Engineer: The target is the UPF0102 protein CW354_07245 from Parvularculaceae, possibly just one domain of it, and the binder is a 66-residue minibinder.

Target sequence: MTPGAETDRRRRAERGGRRAEFLASLTLMLKGFAILERRFKTPAGEIDLIAKRGPLLVFAKVKARGTADQAVEAVTASARRRIERAAGLFLARRAHLAECVMRYDILAVSGLRVRHKPDAWREGE

Starting binder: FIVYDEKDGELRPYSYDLEDVKKLADAYRNGDPKKFRRAMKRFAKKHGLLSAYRNYRREYREYKRR

Computed backbone of the complex, before any changes:
């Protein structure tokens, strides 16, 4: 085992993830969304970005890849369920948002390129 | 900085000046909300996105709940 190599890989992944989250956030803001939460954590799961534009409430998965083509991979069923459970907990404490239309998006980031896939899955899929 | 919007299996590209994005990133990293707000407004004005900027500002303020 090589503990130092694994720690270095984790640190690089963390730096890449924060840049990806900024670029994904910017992408949504340029489309008129307010970023309500970043890295929203619950016991049931974590949501990378939660954003709102009028009646539309978006729960977004941010994927960081080496190329944009590789970053279009589907989010696994297990990850989708965790995001959906976390979305439910988010709304449980924010009744004023309960009437929003919910949408699950993927933002795939590679370098300075962002591919936005709106309505990437529906609850239960 | 390039954004690809995926719609009906098609990708539509939108590109933004890299220097402008760098200024936004710098303002964001500094953590000063006024600097980021001003940089974002300039960016939006240059790129014809003031409607999006105004909506972002309104929605964010409504959410802060104090």
């Amino acid at each position: 085992m090589t503990p130092g190599a694994e720690t270095d890989r984790r640190r690089r992944a963390e730096r890449g993830g924060r840049r990806a989250e900024f670029l994904a956030s910017l992408t949504l803001m340029l489309k008129g969304f307010a970023i309500l939460e970043r890295r929203f954590k619950t016991p049931a799961g974590e949501i990378d970005l939660i954003a709102k534009r009028g009646p539309l409430l978006v729960f977004a998965k941010v994927k960081a890849r080496g190329t944009a083509d590789q970053a279009v991979e589907a989010v696994t069923a297990s990850a989708r369920r965790r995001i959906e459970r976390a979305a439910g907990l988010f709304l449980a404490r924010r009744a004023h948002l309960a009437e929003c239309v919910m949408r699950y998006d993927i933002l795939a980031v590679s370098g300075l390129r962002v591919r936005h896939k709106p309505d990437a899955w529906r609850e239960g899929e | 900085f390039i954004v690809y919007d995926e719609k009906d299996g098609e990708l539509r590209p939108y590109s933004y000046d890299l220097e402008d994005v760098k200024k936004l990133a710098d303002a964001y990293r500094n953590g000063d909300p006024k600097k980021f707000r001003r940089a974002m407004k300039r960016f939006a004005k240059k790129h014809g996105l003031l409607s999006a900027y105004r909506n972002y500002r309104r929605e964010y303020r409504e959410y802060k709940r104090r």

What is the site like?

Analyst: A target helix exposes a hydrophobic face, including Phe22, Leu26, Met29 and Leu30, next to strands rich in arginine and lysine. The binder meets it with a long N-terminal loop and three helices. The structures and binding effects here are all computed, and none is an experimental finding.

Engineer: Each variant mutates the incumbent, the best binder so far. Is binding lower or higher after F1Y/Y16W/L49Q/Y63V?

Analyst: Much lower, by prediction. Binder Phe1 in the loop lies against target Leu23, Leu26, Leu112 and Val114. Loop Tyr16 and helix 3 Leu49 touch target Leu30, while Tyr63 hydrogen-bonds to target Glu37 and Arg94. The variant has no reliable pose, and no single mutation can be blamed.

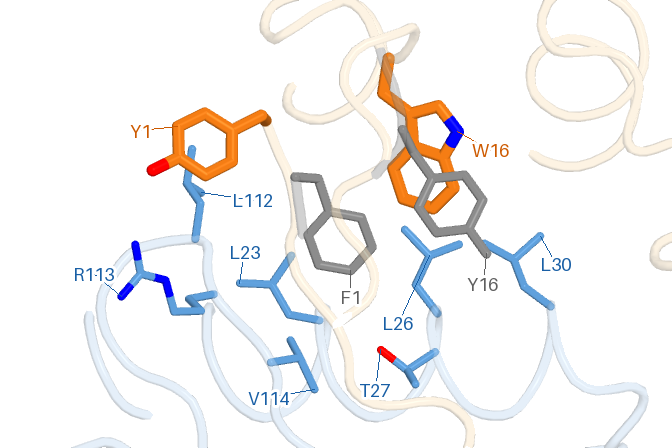
F1Y and Y16W near target Leu23, Leu26, Leu30 and Val114, with old side chains gray, new ones orange and target residues blue. Here and below, any dashes link polar atoms that lie close in one sampled model; the description keeps to bonds found in a majority of the models.

Engineer: Does F43L give the target a stronger partner than the incumbent?

Analyst: Yes, a stronger one is predicted. Both side chains reach target Leu30 from helix 2, so the contacts don't explain the gain, though the smaller leucine may fit more comfortably. This becomes the incumbent.

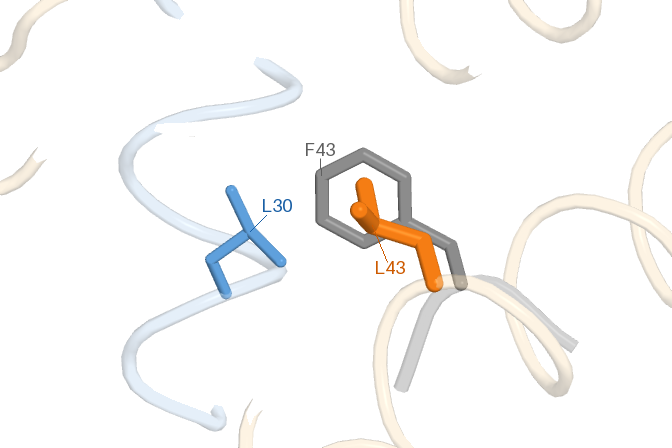
F43L beside target Leu30.

Engineer: Does Y56N disrupt association with the target?

Analyst: No, modelled association is essentially unaffected. In helix 3, tyrosine rests on target Met29. Asparagine instead touches target Phe33 and Ala34 and hydrogen-bonds to the Phe33 backbone, while binder Asn55 loses its bond to target Gly32. The trade seems even, and Tyr56 stays.

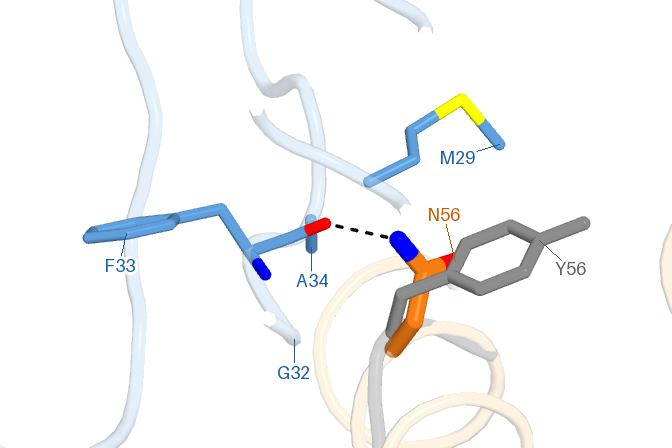
Y56N near target Met29, Gly32, Phe33 and Ala34.

Engineer: Is binding lower or higher after P13D?

Analyst: Predicted binding is higher. The loop proline has no lasting contact, whereas aspartate forms salt bridges with target Arg113 and Arg115. The pose shifts: binder Arg12 and Tyr14 make backbone hydrogen bonds with target His116 and Val114, and binder Phe1 gives up much of its packing. Charge pairing probably helps anchor the loop along the target strand. Asp13 is kept.

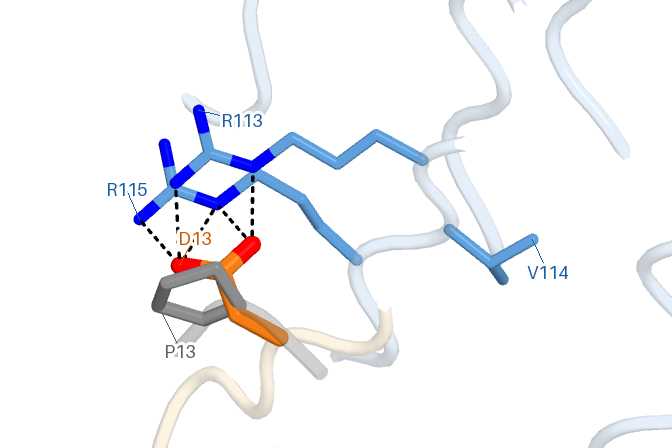
P13D with target Arg113, Val114 and Arg115, the old binder overlaid on the new pose.

Engineer: Does E10A make a stronger partner?

Analyst: No, an equivalent one in the predictions. The loop glutamate has no consistent contact to lose. Alanine's backbone hydrogen-bonds to target Lys31, apparently adding little, and the incumbent stands.

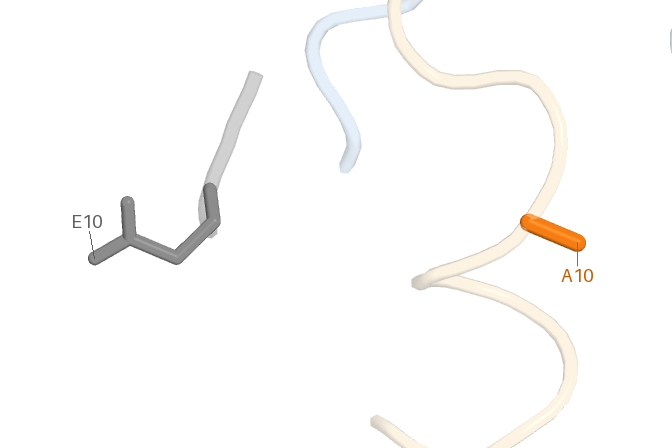
E10A with the old binder overlaid on the new pose and no target residue near enough to draw.

Engineer: Does D13S/Y16F/A44I/A52G disrupt association?

Analyst: Yes, severely, as modelled. Serine cannot keep Asp13's salt bridges, and phenylalanine lacks the hydroxyl of Tyr16, which now hydrogen-bonds to target Thr27. Binder Ala44 in helix 2 grazes target Leu30, and Ala52 in helix 3 touches target Lys31. No dependable pose emerges. Losing the charge is a plausible cause, but it isn't isolated.

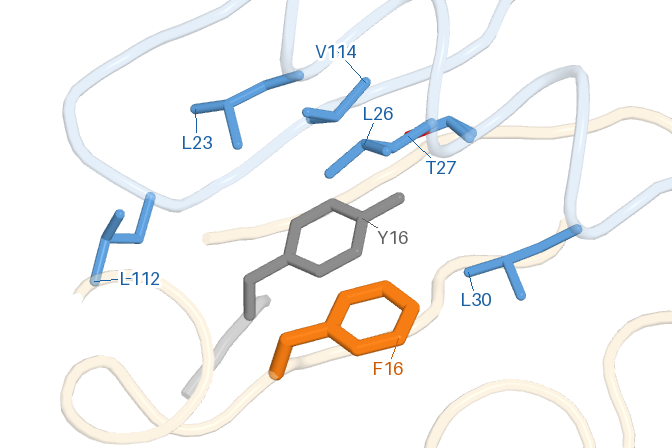
Y16F near target Leu23, Thr27 and Leu30, the variant overlaid on the earlier pose.

Engineer: Is binding lower or higher after F36L?

Analyst: Far lower, the predictions say. From helix 2, the phenylalanine spans target Phe22, Leu26 and Met29, and leucine holds none of them steadily. This patch seems to need the ring's reach and breadth.

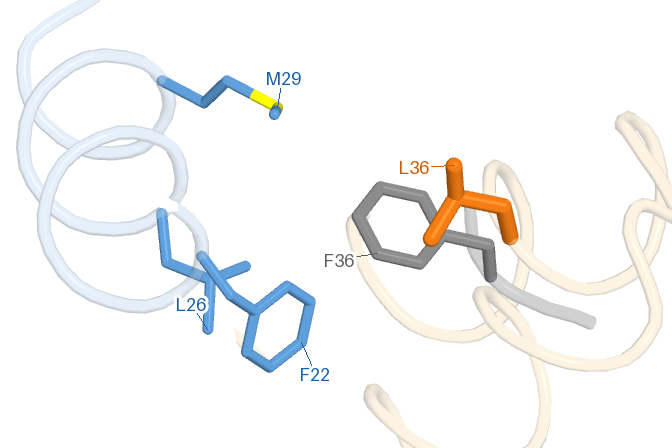
F36L facing target Phe22, Leu26 and Met29.

Engineer: Does S15A/Y16K/L24N/Y56F give the target a stronger partner?

Analyst: No, a much weaker one is expected. Binder Ser15 only brushes the target, but Tyr16 nestles among target Leu23, Leu26, Leu30 and Val114. Leu24 in helix 1 covers target Phe22 and Leu26, and Tyr56 meets target Met29. The variant finds no trustworthy pose. Lysine and asparagine are poor matches for greasy surfaces, though the mutations can't be separated here.

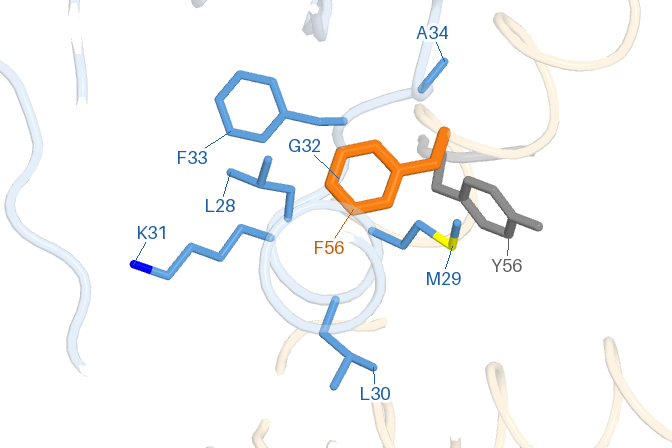
Y56F near target Met29, Gly32 and Phe33, the variant overlaid on the earlier pose.

Engineer: Does D13E disrupt association?

Analyst: Yes, computed association weakens. Glutamate keeps the charge yet loses the salt bridges to target Arg113 and Arg115. The pose shifts, the backbone bonds from binder Arg12 and Tyr14 go, and Phe1 returns to the target helix. Aspartate's shorter reach seems to matter as well as its charge.

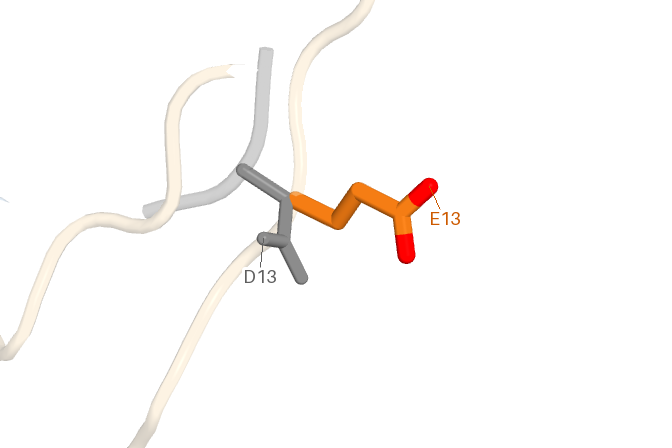
D13E with the old binder overlaid on the new pose and no target residue near enough to draw.

Engineer: Is binding lower or higher after L24I?

Analyst: The prediction is much lower. Isoleucine still touches target Phe22 and Leu26, but the pose moves and binder Asp13 loses its bridge to target Arg113. Branching next to the backbone may alter how helix 1 sits, with effects reaching the loop.

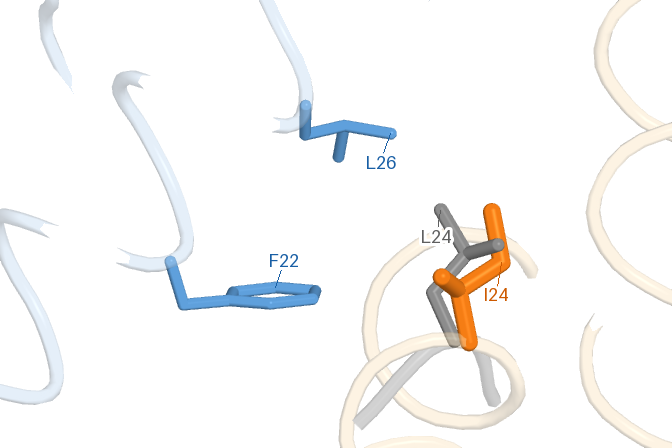
L24I against target Phe22 and Leu26.

Engineer: Does Y56F alone make a stronger partner?

Analyst: No, a far weaker one, as modelled. The ring still meets target Met29, Gly32 and Phe33, so its own contacts don't explain this. Elsewhere, binder Asp13 loses target Arg113, and binder Phe36 loses target Leu26. Since asparagine is tolerated in an earlier incumbent, a polar group may matter here.

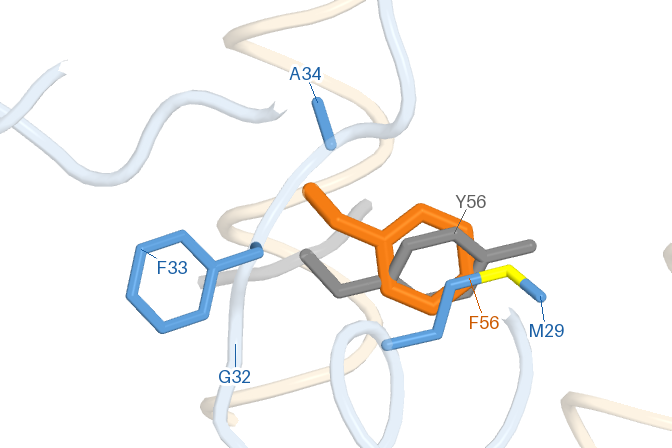
Y56F beside target Met29, Gly32 and Phe33.

Engineer: Does E59M disrupt association?

Analyst: Yes, the predicted disruption is large. This helix 3 glutamate forms a salt bridge with target Lys52, hydrogen-bonds to the target's Gly54 backbone and lies against its Ala34 and Arg53. Methionine has similar length but no charge, and no reliable pose remains, suggesting that the carboxylate is an anchor.

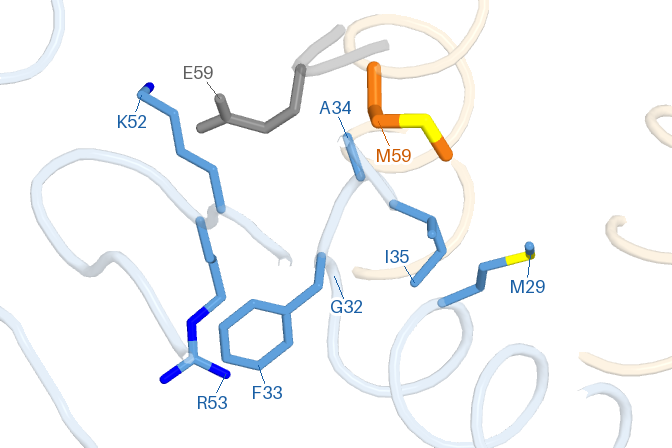
E59M near target Ala34, Lys52 and Arg53, the variant overlaid on the earlier pose.

Engineer: Is binding lower or higher after L43K?

Analyst: Sharply lower in the model. Leucine sits against target Leu30, and with lysine the binder has no convincing placement. A charge beside that hydrophobic side chain is probably costly.

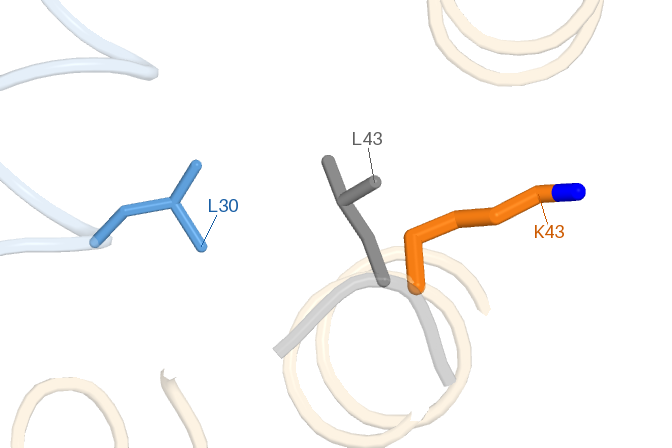
L43K near target Leu30, the variant overlaid on the earlier pose.

Engineer: Does E10A/Y14F/Y16F/M40L give the target a stronger partner?

Analyst: Yes, it is predicted to be stronger. Binder Phe14 keeps the backbone bond to target Val114 and adds packing against target Thr27, Leu30 and Lys31. Phe16 gives up tyrosine's hydrogen bonds to Thr27 but stays in the hydrophobic cluster. Leu40 in helix 2 touches target Met29 and Leu30 as methionine does, and Ala10 has no steady contact. Less polar rings may suit this surface, but the credit belongs to the set, which is carried forward whole.

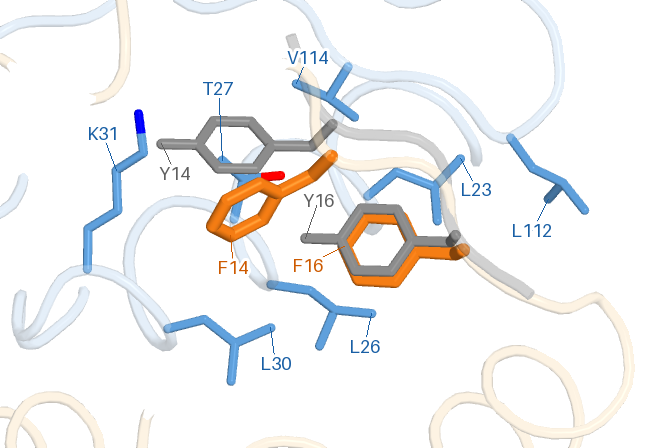
Y16F and Y14F among target Leu23, Leu26, Thr27, Leu30, Lys31 and Val114.

Engineer: Does E59P disrupt association?

Analyst: Yes, modelled association falls. Proline keeps none of glutamate's contacts, including the bridge to target Lys52. Binder Ala52 and Tyr56 also lose contacts, perhaps because proline distorts helix 3.

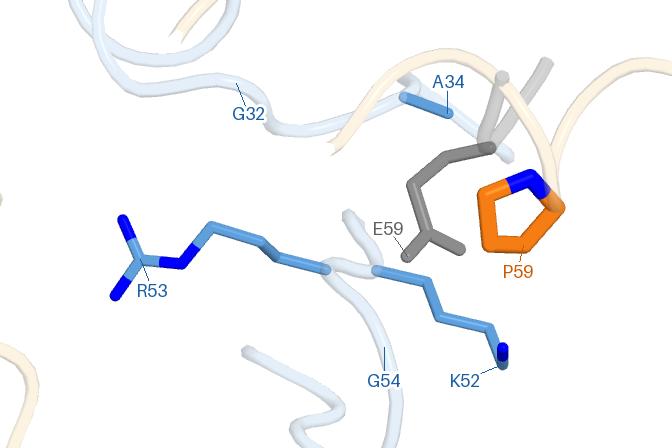
E59P near target Ala34, Lys52, Arg53 and Gly54.

Engineer: Is binding lower or higher after A10M/L49Y/N55Q/E59M?

Analyst: It is expected to be much lower. Binder Met10 gains a backbone bond to target Lys31, Tyr49 only skims target Leu30 as leucine does, and Gln55 loosens asparagine's contact with target Gly32. Met59 loses the salt bridge and hydrogen bond. Given its effect alone, E59M is the likeliest cause, though the others may contribute.

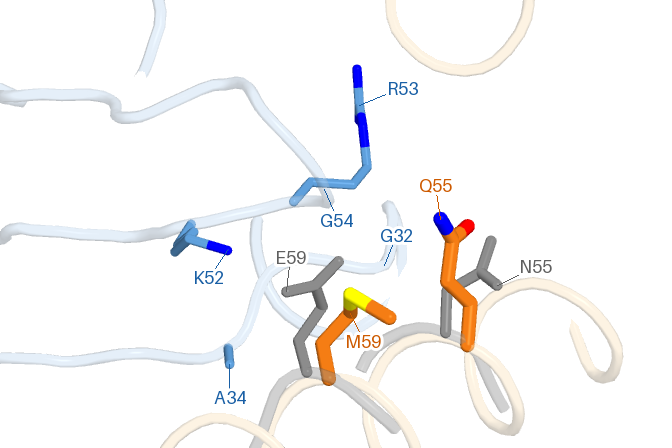
E59M and N55Q near target Gly32, Lys52, Arg53 and Gly54.

Engineer: Does V3W/A10W/F14M/L18M make a stronger partner?

Analyst: No, the prediction is an equivalent one. Binder position 3 stays off the target, and Trp10 merely grazes target His116 and Pro118. Met14 keeps phenylalanine's contacts except target Lys31, and Met18 in helix 1 takes over leucine's contact with target Leu112. The added bulk seems to find little to grip, and the incumbent stays.

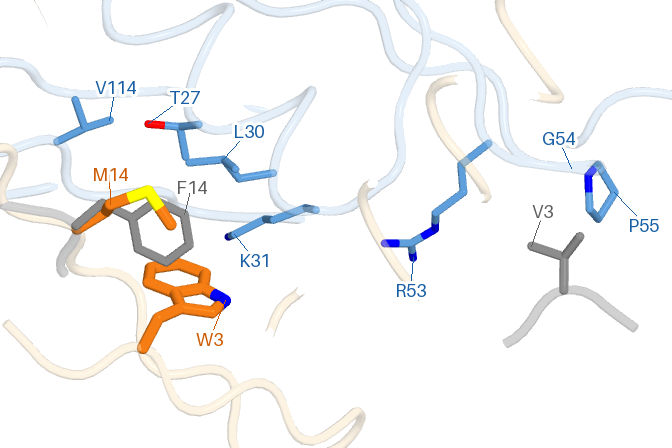
F14M and V3W with target Thr27, Leu30, Lys31 and Val114 among the residues drawn.

Engineer: Does E59D disrupt association?

Analyst: Yes, predicted association drops. Aspartate keeps the hydrogen bond to target Gly54 but loses the Lys52 bridge and the packing on Ala34 and Arg53. It is probably too short.

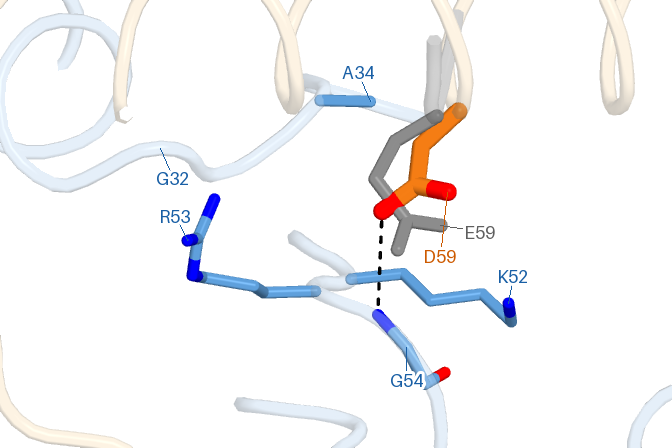
E59D near target Ala34, Lys52, Arg53 and Gly54.

Engineer: Is binding lower or higher after E59R?

Analyst: Lower, as computed. Arginine only rests against target Gly54, with no salt bridge or hydrogen bond. Its positive charge is likely a poor match for target Lys52 and Arg53, so Glu59 stays.

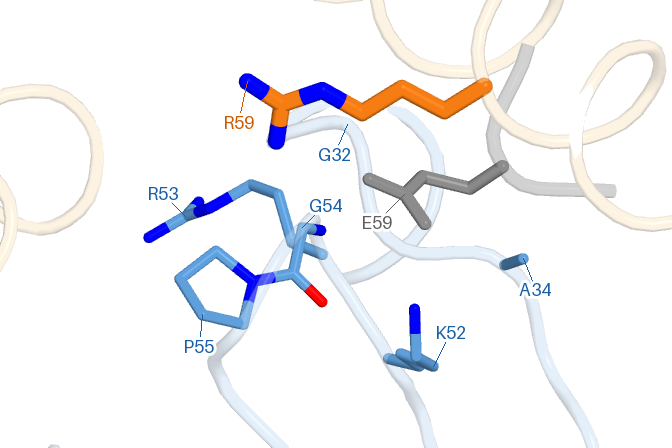
E59R near target Lys52, Arg53 and Gly54.

Engineer: Which design is best overall?

Analyst: The one carrying E10A/P13D/Y14F/Y16F/M40L/F43L. It has a confidently modelled interface and is predicted to bind far better than the starting binder.

Its sequence: FIVYDEKDGALRDFSFDLEDVKKLADAYRNGDPKKFRRALKRLAKKHGLLSAYRNYRREYREYKRR

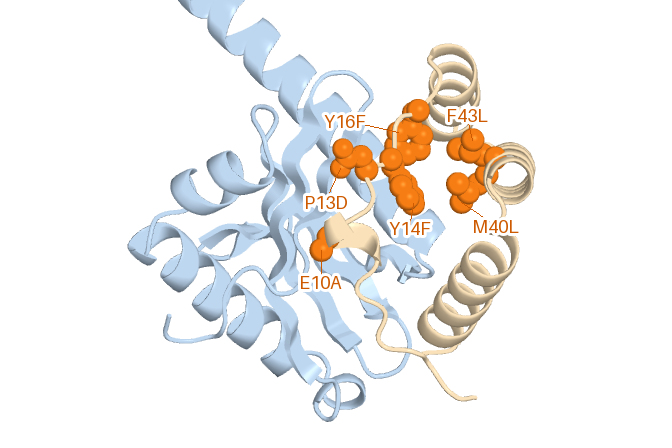
The final complex, with the target pale blue, the binder pale orange and side chains that differ from the start as orange spheres.

Engineer: What does this target want from a binder?

Analyst: The predictions favor hydrophobic cover for the target helix, with an acidic anchor on either side. Binder Asp13 pairs with target Arg113 and Arg115, and binder Glu59 pairs with target Lys52. Length counts at both, since exchanging one acid for the other lowers predicted binding.

Between them, the models favor a ring at binder position 36 and leucine at 24 and 43. Phe14, Phe16 and Leu40 complete the cover, although they improve the prediction only as part of a set. Binder positions 14 and 16 also pair their backbones with target Val114 and Leu112. Position 56 does better with tyrosine than phenylalanine, while position 10 seems permissive.

The predictions argue against removing or reversing the anchors' charges, placing lysine against target Leu30, and assuming that a conservative swap such as L24I or Y56F is harmless.